Reading a nanobody interface, substitution by substitution

The starting design is a 126-residue nanobody (VHH) modelled against a putative pterin-4-alpha-carbinolamine dehydratase from Frankiaceae. Its CDR3 loop pairs backbone to backbone with a target strand, while CDR2 reaches the neighbouring loops. All structures and binding outcomes here are computed predictions, with no measurement behind them.

Target sequence: MPTRLDNSAVSTSLEALPGWIGDADRLRLEILVDGDESTAIVDEVMRAADAMDHHPVVEHGPGTTVFTVWTHSAGGVTELDLELARRISAILRSSGVTF

Starting nanobody: QVQLVESGGGLVQAGGSLRLSCAASGRLSSKLNMGWYRQAPGKQRELVAAITSNGNTYYGDFVKGRFTISRGNAKNTVYLQMNSLSVEDTAVYYCAAFKVIVIVNGRPSENNVLYWGQGTQVTVSS

Structure prediction before any mutation:
Amino acid sequence: MPTRLDNSAVSTSLEALPGWIGDADRLRLEILVDGDESTAIVDEVMRAADAMDHHPVVEHGPGTTVFTVWTHSAGGVTELDLELARRISAILRSSGVTF
Amino acid sequence: QVQLVESGGGLVQAGGSLRLSCAASGRLSSKLNMGWYRQAPGKQRELVAAITSNGNTYYGDFVKGRFTISRGNAKNTVYLQMNSLSVEDTAVYYCAAFKVIVIVNGRPSENNVLYWGQGTQVTVSS
């Protein structure tokens, strides 16, 4: 069972997750992206989420996409959320993003 | 492989207008987004405006409706219409092309830009 991390642990872990922000409650990544590129990225993210049985909330605005991750059963951020954030970042790097 | 060439910069009095153009050499993928960043002396480079390949626009908060980004029909040229200019708009303006930009605390990252123009100076006199 995943254990909720405290703010100090999350803050330290965020040092290795450039672009991600958050605290012990949730992690968040916002990107300026649109169209087919947005669809391709989200599809790949959801495949990674399926593999972990752990999914982000995905929100779309005009030209933007937001990924929010937390573990509902733990009431906050766990190691599962950090791993999902790492996989999302890896997907973005493979799409040409430099953090 | 892709080169971006800016034009339209110069000296203008406060309250005036300028129109910047950015021409891309070669063919751009319909998936490339384009935009304008600016850098004033002693400040971080900041996004002014972006237009996606689908025509969605994004503006920095400081723009406050004064600037309009648009894209030509052939999609290899992007324009920035700048109205109601003030001294605070004095900066070098850079054309940029990208696929994805990461936004951190409302500040779009310049690190995600794939191609930069050389920059064009905009100077607003009081």

Numbering is sequential along each chain, not by an antibody scheme. In CDR3, Ile101 and Ile103 form backbone hydrogen bonds with the target's Leu32 and Glu30, respectively. In CDR2, Thr52, Asn54 and Asn56 gather around the target's Asp34. Each design below is made from, and compared with, the best so far, called the template.

1. What does L114N do, given that the binder's Leu114 in CDR3 only grazes the target's Gly96? It is predicted to diminish binding greatly. No reliable bound arrangement emerges, and so faint a contact does not explain the loss. Leucine may help support the shape of CDR3.

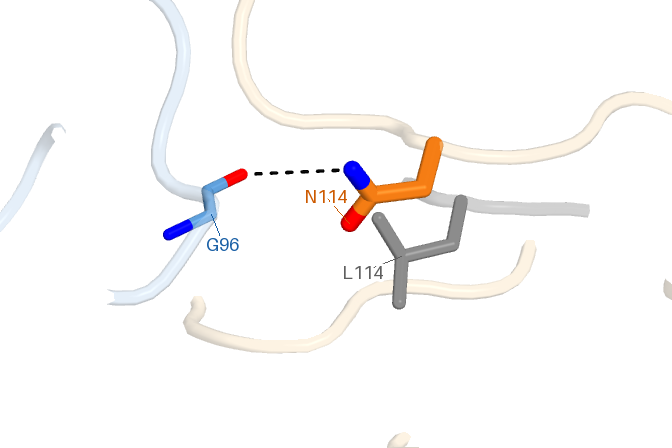
L114N is shown near the target's Gly96, with the old side chain gray, the new one orange and target residues blue. These views use one predicted model apiece and draw its polar contacts as dashes; only those that persist from model to model count as bonds in the text.

2. The binder's Tyr58 in CDR2 rests against the target's Leu32 and Thr64, so how does Y58I fare? This design is predicted to bind far worse and cannot be placed on the target with confidence. Isoleucine is hydrophobic, but probably lacks the reach and broad face of the aromatic ring.

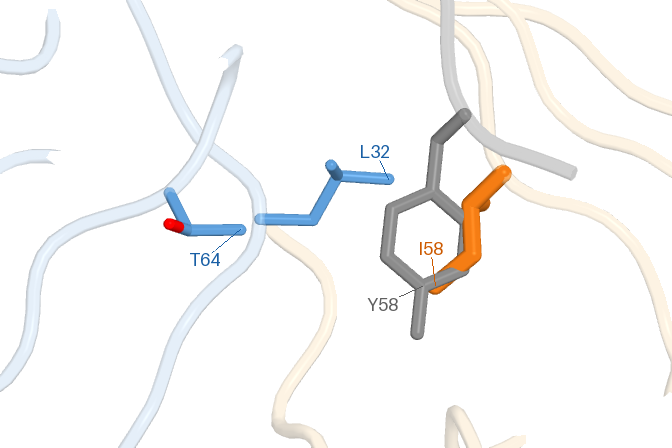
Y58I is shown with the target's Leu32 and Thr64.

3. What happens when V102I adds a carbon to a CDR3 valine that touches the target's Phe99? The substitution is predicted to boost binding greatly, and this design becomes the template. Ile102 keeps the Phe99 contact and also reaches the target's Leu29 and Val97, which suggests that it fills a hydrophobic hollow more completely.

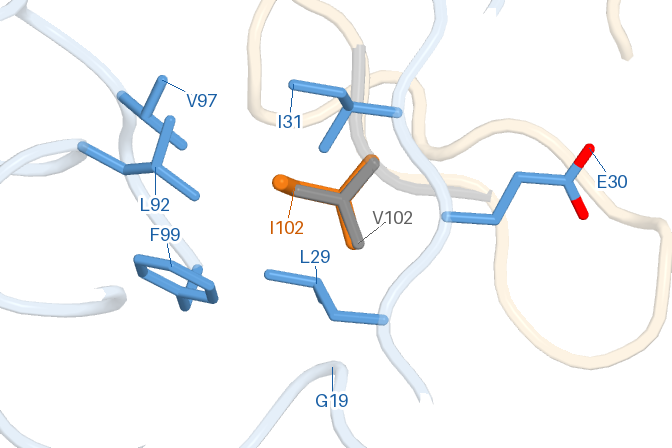
V102I is shown among target residues including Leu29, Ile31, Val97 and Phe99.

4. How does I103Y fare, where the CDR3 isoleucine lies across the target's Glu30 and Leu32 and bonds to the Glu30 backbone? The design is predicted to bind far worse. It has no dependable docked structure, so the cause is uncertain, but a bulky ring may not fit over the paired strands.

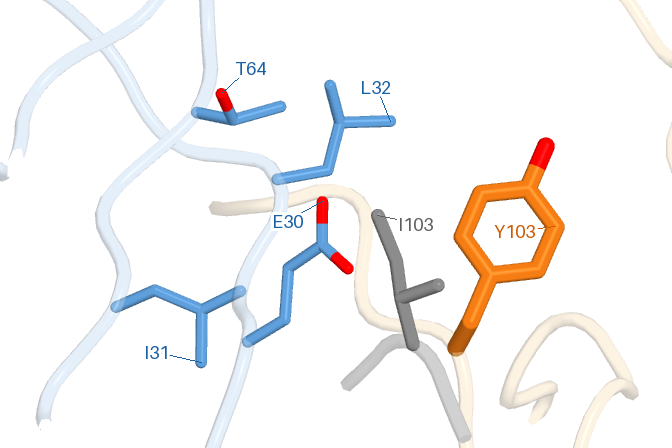
I103Y is laid onto the template's pose beside the target's Glu30, Ile31, Leu32 and Thr64.

5. What comes of N54S+P108A, when Asn54 in CDR2 touches and hydrogen-bonds to the target's Asp34 and Pro108 in CDR3 has no lasting target contact? The pair is predicted to boost binding, and both substitutions enter the template. Ser54 bonds to Asp34 through both backbone and side chain, Ala108 finds no steady partner, and the binder's Asn56 eases off the target's Gly63. A compact hydroxyl plausibly suits the aspartate, although this comparison cannot divide the credit between the substitutions.

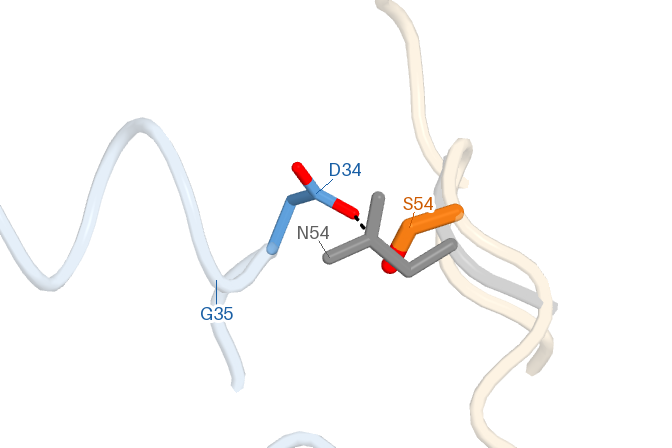
N54S is shown with the target's Asp34 and Gly35.

6. What if I103S puts a small polar side chain where the binder's Ile103 covers the target's Glu30 and Leu32? The design is predicted to bind much worse. Ser103 keeps the backbone bond and adds a hydrogen bond to Glu30, but leaves Leu32. The binder's Phe98 also loses Leu32, and Ser53 and Ser54 lose bonds to the target's Asp34 while Asn56 gains one. Taken with the tyrosine result, this suggests a need for a medium-sized hydrophobic side chain.

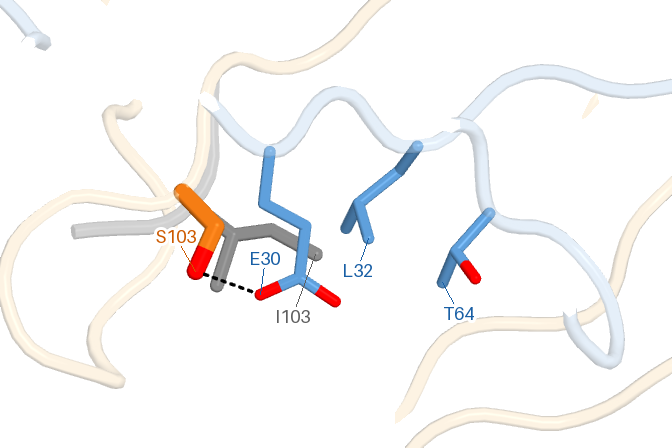
I103S is shown with the target's Glu30, Leu32 and Thr64.

7. The binder's Ser54 hydrogen-bonds to the target's acidic Asp34, so what does a positive charge from S54R bring? It is predicted to diminish binding. Arg54 lies against the target's Asp34 and Gly35, but forms no salt bridge and loses the serine's hydrogen bonds. Bond geometry seems to matter more here than opposite charge.

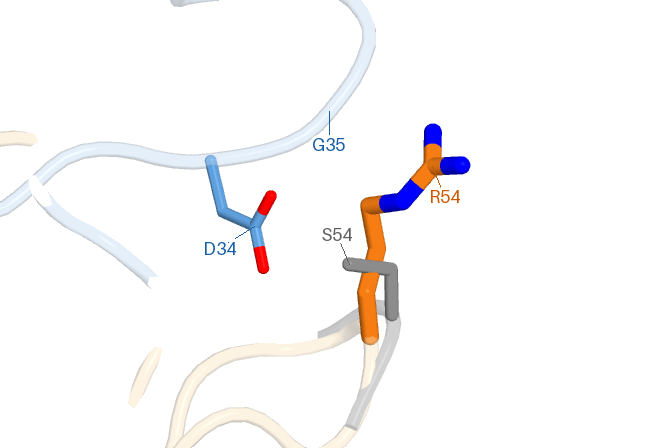
S54R is shown beside the target's Asp34 and Gly35.

8. How does T52R fare, replacing a CDR2 threonine that sits against the target's Asp34 and hydrogen-bonds to it? The design is predicted to bind far worse, with no trustworthy placement on the target. The long arginine probably cannot be accommodated where threonine makes its close approach.

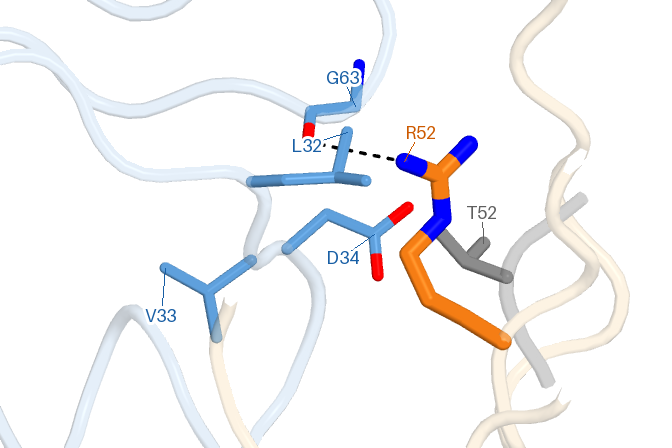
T52R is shown with the target's Leu32, Val33, Asp34 and Gly63.

9. What about N33K+T52K, which replaces both that Asp34-bonding threonine and the binder's Asn33, a CDR1 residue that brushes the target's Val33 and Asp34? Together they are predicted to diminish binding sharply, and no convincing complex is modelled. The result fits the idea that position 52 has little room for a long side chain, but either lysine could be responsible.

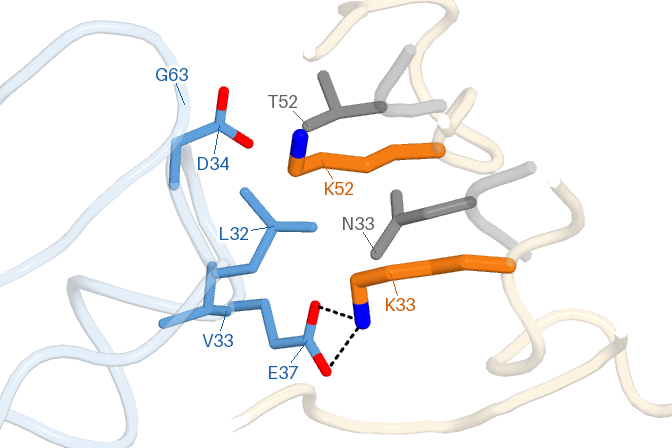
N33K+T52K is shown with target residues including Val33, Asp34 and Glu37.

10. Phe98 in CDR3 leans on the target's Leu32, so what follows from F98V? The design is predicted to bind much worse, and its position on the target becomes uncertain. Valine is likely too short to reach Leu32, echoing the loss of the ring at the binder's position 58.

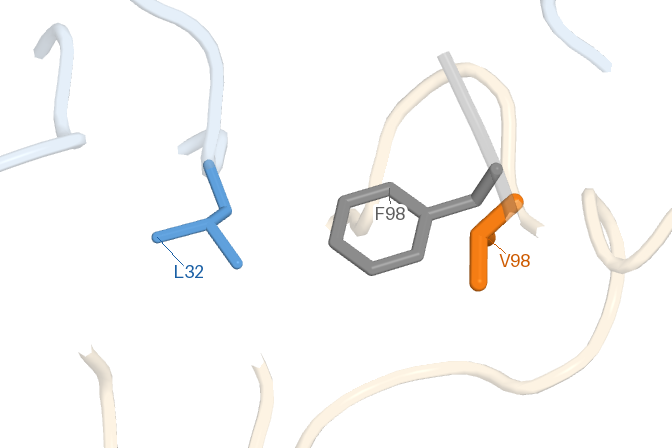
F98V is shown with the target's Leu32.

11. What does S54G do to a CDR2 position whose backbone and hydroxyl both bond to the target's Asp34? It is predicted to diminish binding greatly. Only the backbone bond remains, and glycine may also loosen the loop. Among the residues tried here, only serine engages Asp34 in both ways, which is probably its advantage.

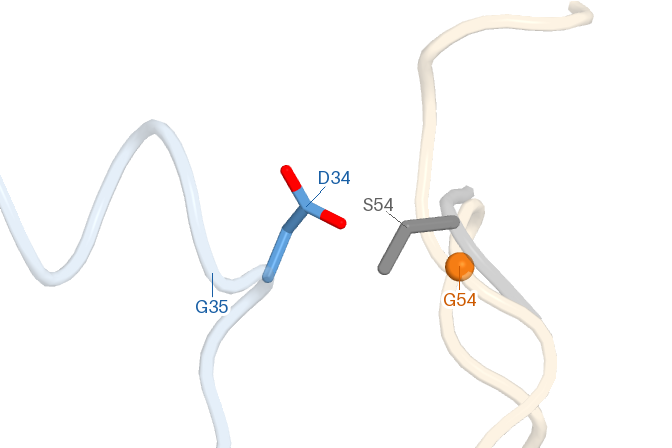
S54G is shown next to the target's Asp34 and Gly35.

12. How does N56G fare, now that Asn56 in CDR2 makes only glancing contact with the target's Gly63? The design is predicted to bind better and becomes the template. Gly56 just skims the target's Pro62 and Gly63, while the binder's Asn112 settles against the target's Thr98. The local contacts do not explain the gain, though glycine might let the turn adopt a more comfortable shape.

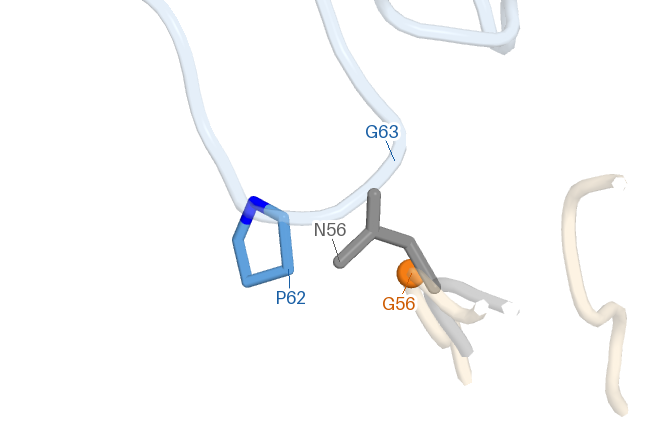
N56G is shown with the target's Pro62 and Gly63.

13. What results from V100Y+I101V in CDR3, where Val100 nestles among the target's Ile31, Val33 and Val97, and Ile101 pairs with the backbone of its Leu32? The design is predicted to bind far worse. Tyr100 loses Ile31 but gains the target's Ile41, Ser95 and Gly96, and Val101 keeps the backbone bond and touches Leu32. The binder's Thr52 and Ile102 also gain contacts, yet Ser53 and Ser54 lose hydrogen bonds to the target's Asp34. The larger ring may shift the binder at the expense of CDR2, but neither substitution is tested alone.

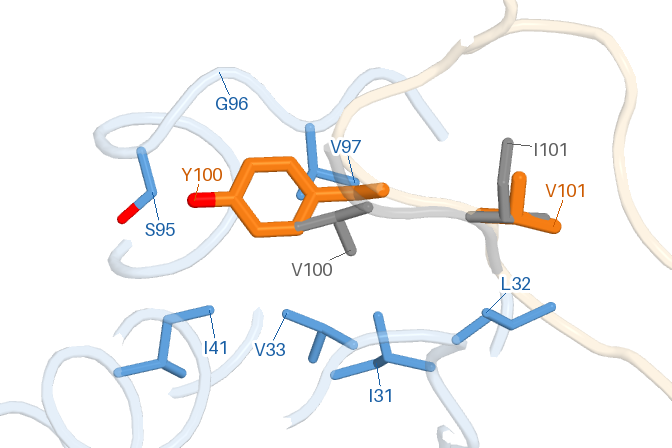
V100Y+I101V is shown with target residues including Ile31, Leu32, Val33, Ile41 and Val97.

14. Asn111 in CDR3 lightly meets the target's Thr98 and Phe99, so what is the effect of N111L? The design is predicted to bind about as well as the template, which stays unchanged. Leu111 makes fuller contact with both residues, but this apparently adds little, or is offset by exposing a hydrophobic side chain.

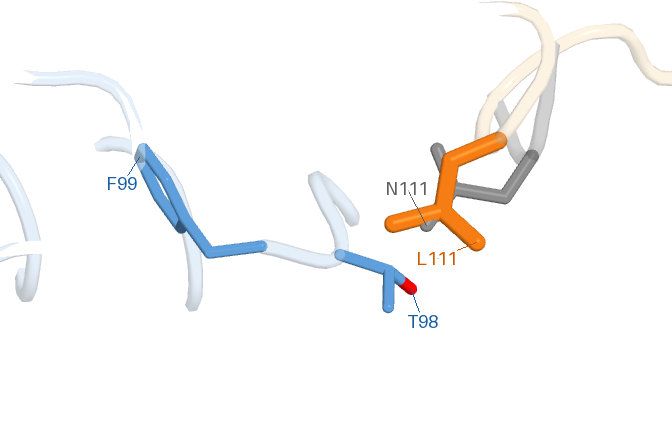
N111L is shown with the target's Thr98 and Phe99.

15. What does N33L do in CDR1, where the asparagine is just within reach of the target's Val33 and Asp34? It is predicted to diminish binding. Leu33 presses against the target's Leu32, Val33 and Asp34, while the binder's Thr52 and Ser54 lose their hydrogen bonds to Asp34. The added nonpolar contact seems a poor exchange for that polar network.

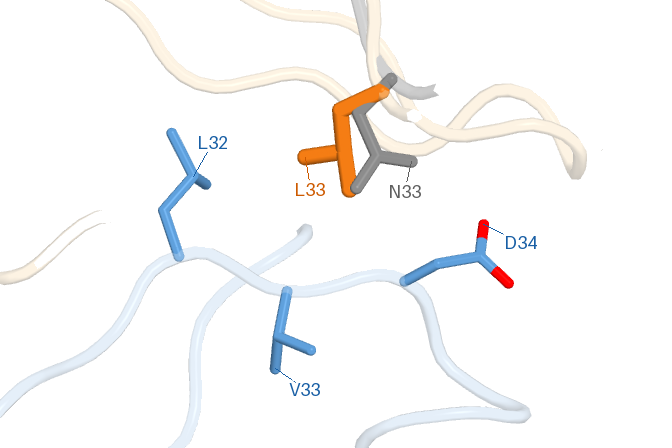
N33L is shown with the target's Leu32, Val33 and Asp34.

16. And N33D, which keeps the size of the binder's Asn33 but brings a negative charge to its light contact with the target's Val33 and Asp34? This design is predicted to bind far worse. Asp33 lies close to the target's Glu37, and the binder's Ser53 and Ser54 lose bonds to Asp34. Repulsion from this acidic patch is the likely cause.

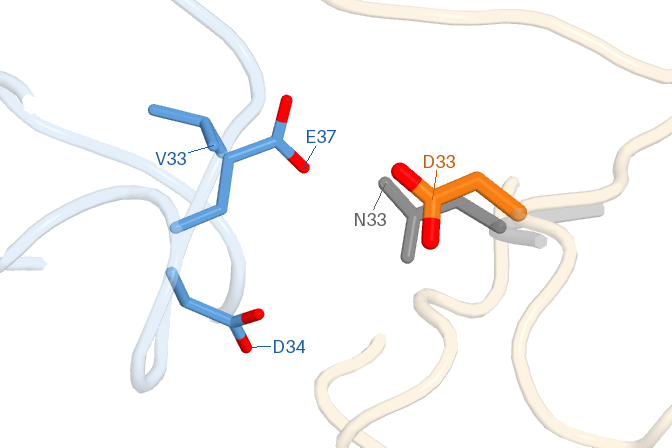
N33D is shown with the target's Val33, Asp34 and Glu37.

17. How does N33K+S53H fare, changing that same lightly engaged asparagine along with Ser53 in CDR2, whose backbone and side chain bond to the target's Asp34? The pair is predicted to diminish binding greatly. Lys33 touches the target's Leu32 and forms a salt bridge with its Glu37, but His53 holds no steady contact and the binder's Ser54 loses its backbone bond to Asp34. The lost bonds probably outweigh the salt bridge, though the effects of the two substitutions cannot be separated.

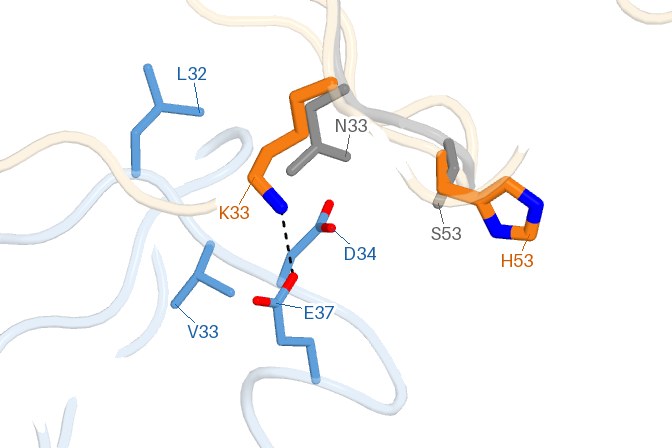
N33K+S53H is shown with the target's Leu32, Val33, Asp34 and Glu37.

The best of the series is design 12, which carries N54S+N56G+V102I+P108A and is predicted to bind far better than the starting nanobody.

Its sequence: QVQLVESGGGLVQAGGSLRLSCAASGRLSSKLNMGWYRQAPGKQRELVAAITSSGGTYYGDFVKGRFTISRGNAKNTVYLQMNSLSVEDTAVYYCAAFKVIIIVNGRASENNVLYWGQGTQVTVSS

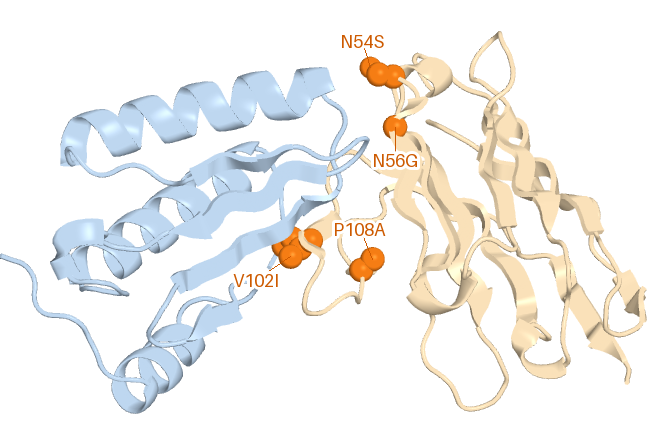
The final complex is shown with the target pale blue, the binder pale orange and the side chains that differ from the start as orange spheres.

Against this target, the predictions favor a CDR3 that pairs with the backbone of the target's Glu30 and Leu32 through Ile103 and Ile101, supported by well-sized hydrophobic side chains. The binder's Val100 and Ile102 meet the patch formed by the target's Ile31, Val33, Val97 and Phe99, with isoleucine preferred over valine at 102. The target's Leu32 is best surrounded by the binder's Ile103 and the aromatic rings of Tyr58 and Phe98. In the final model, the binder's Lys99 also forms a salt bridge with the target's Glu37, and Asn112 bonds to the backbone of its Thr98, though neither position is varied here.

Around the target's Asp34, the predictions favor small hydroxyl-bearing residues, namely the binder's Thr52, Ser53 and Ser54, with glycine at 56 and asparagine at 33. They disfavor long basic side chains at 52 and 54, an acid at 33, loss of either aromatic ring, tyrosine or serine at 103, and asparagine in place of Leu114. Above all, they favor keeping the hydrogen bonds to Asp34 over adding contacts that come at their expense.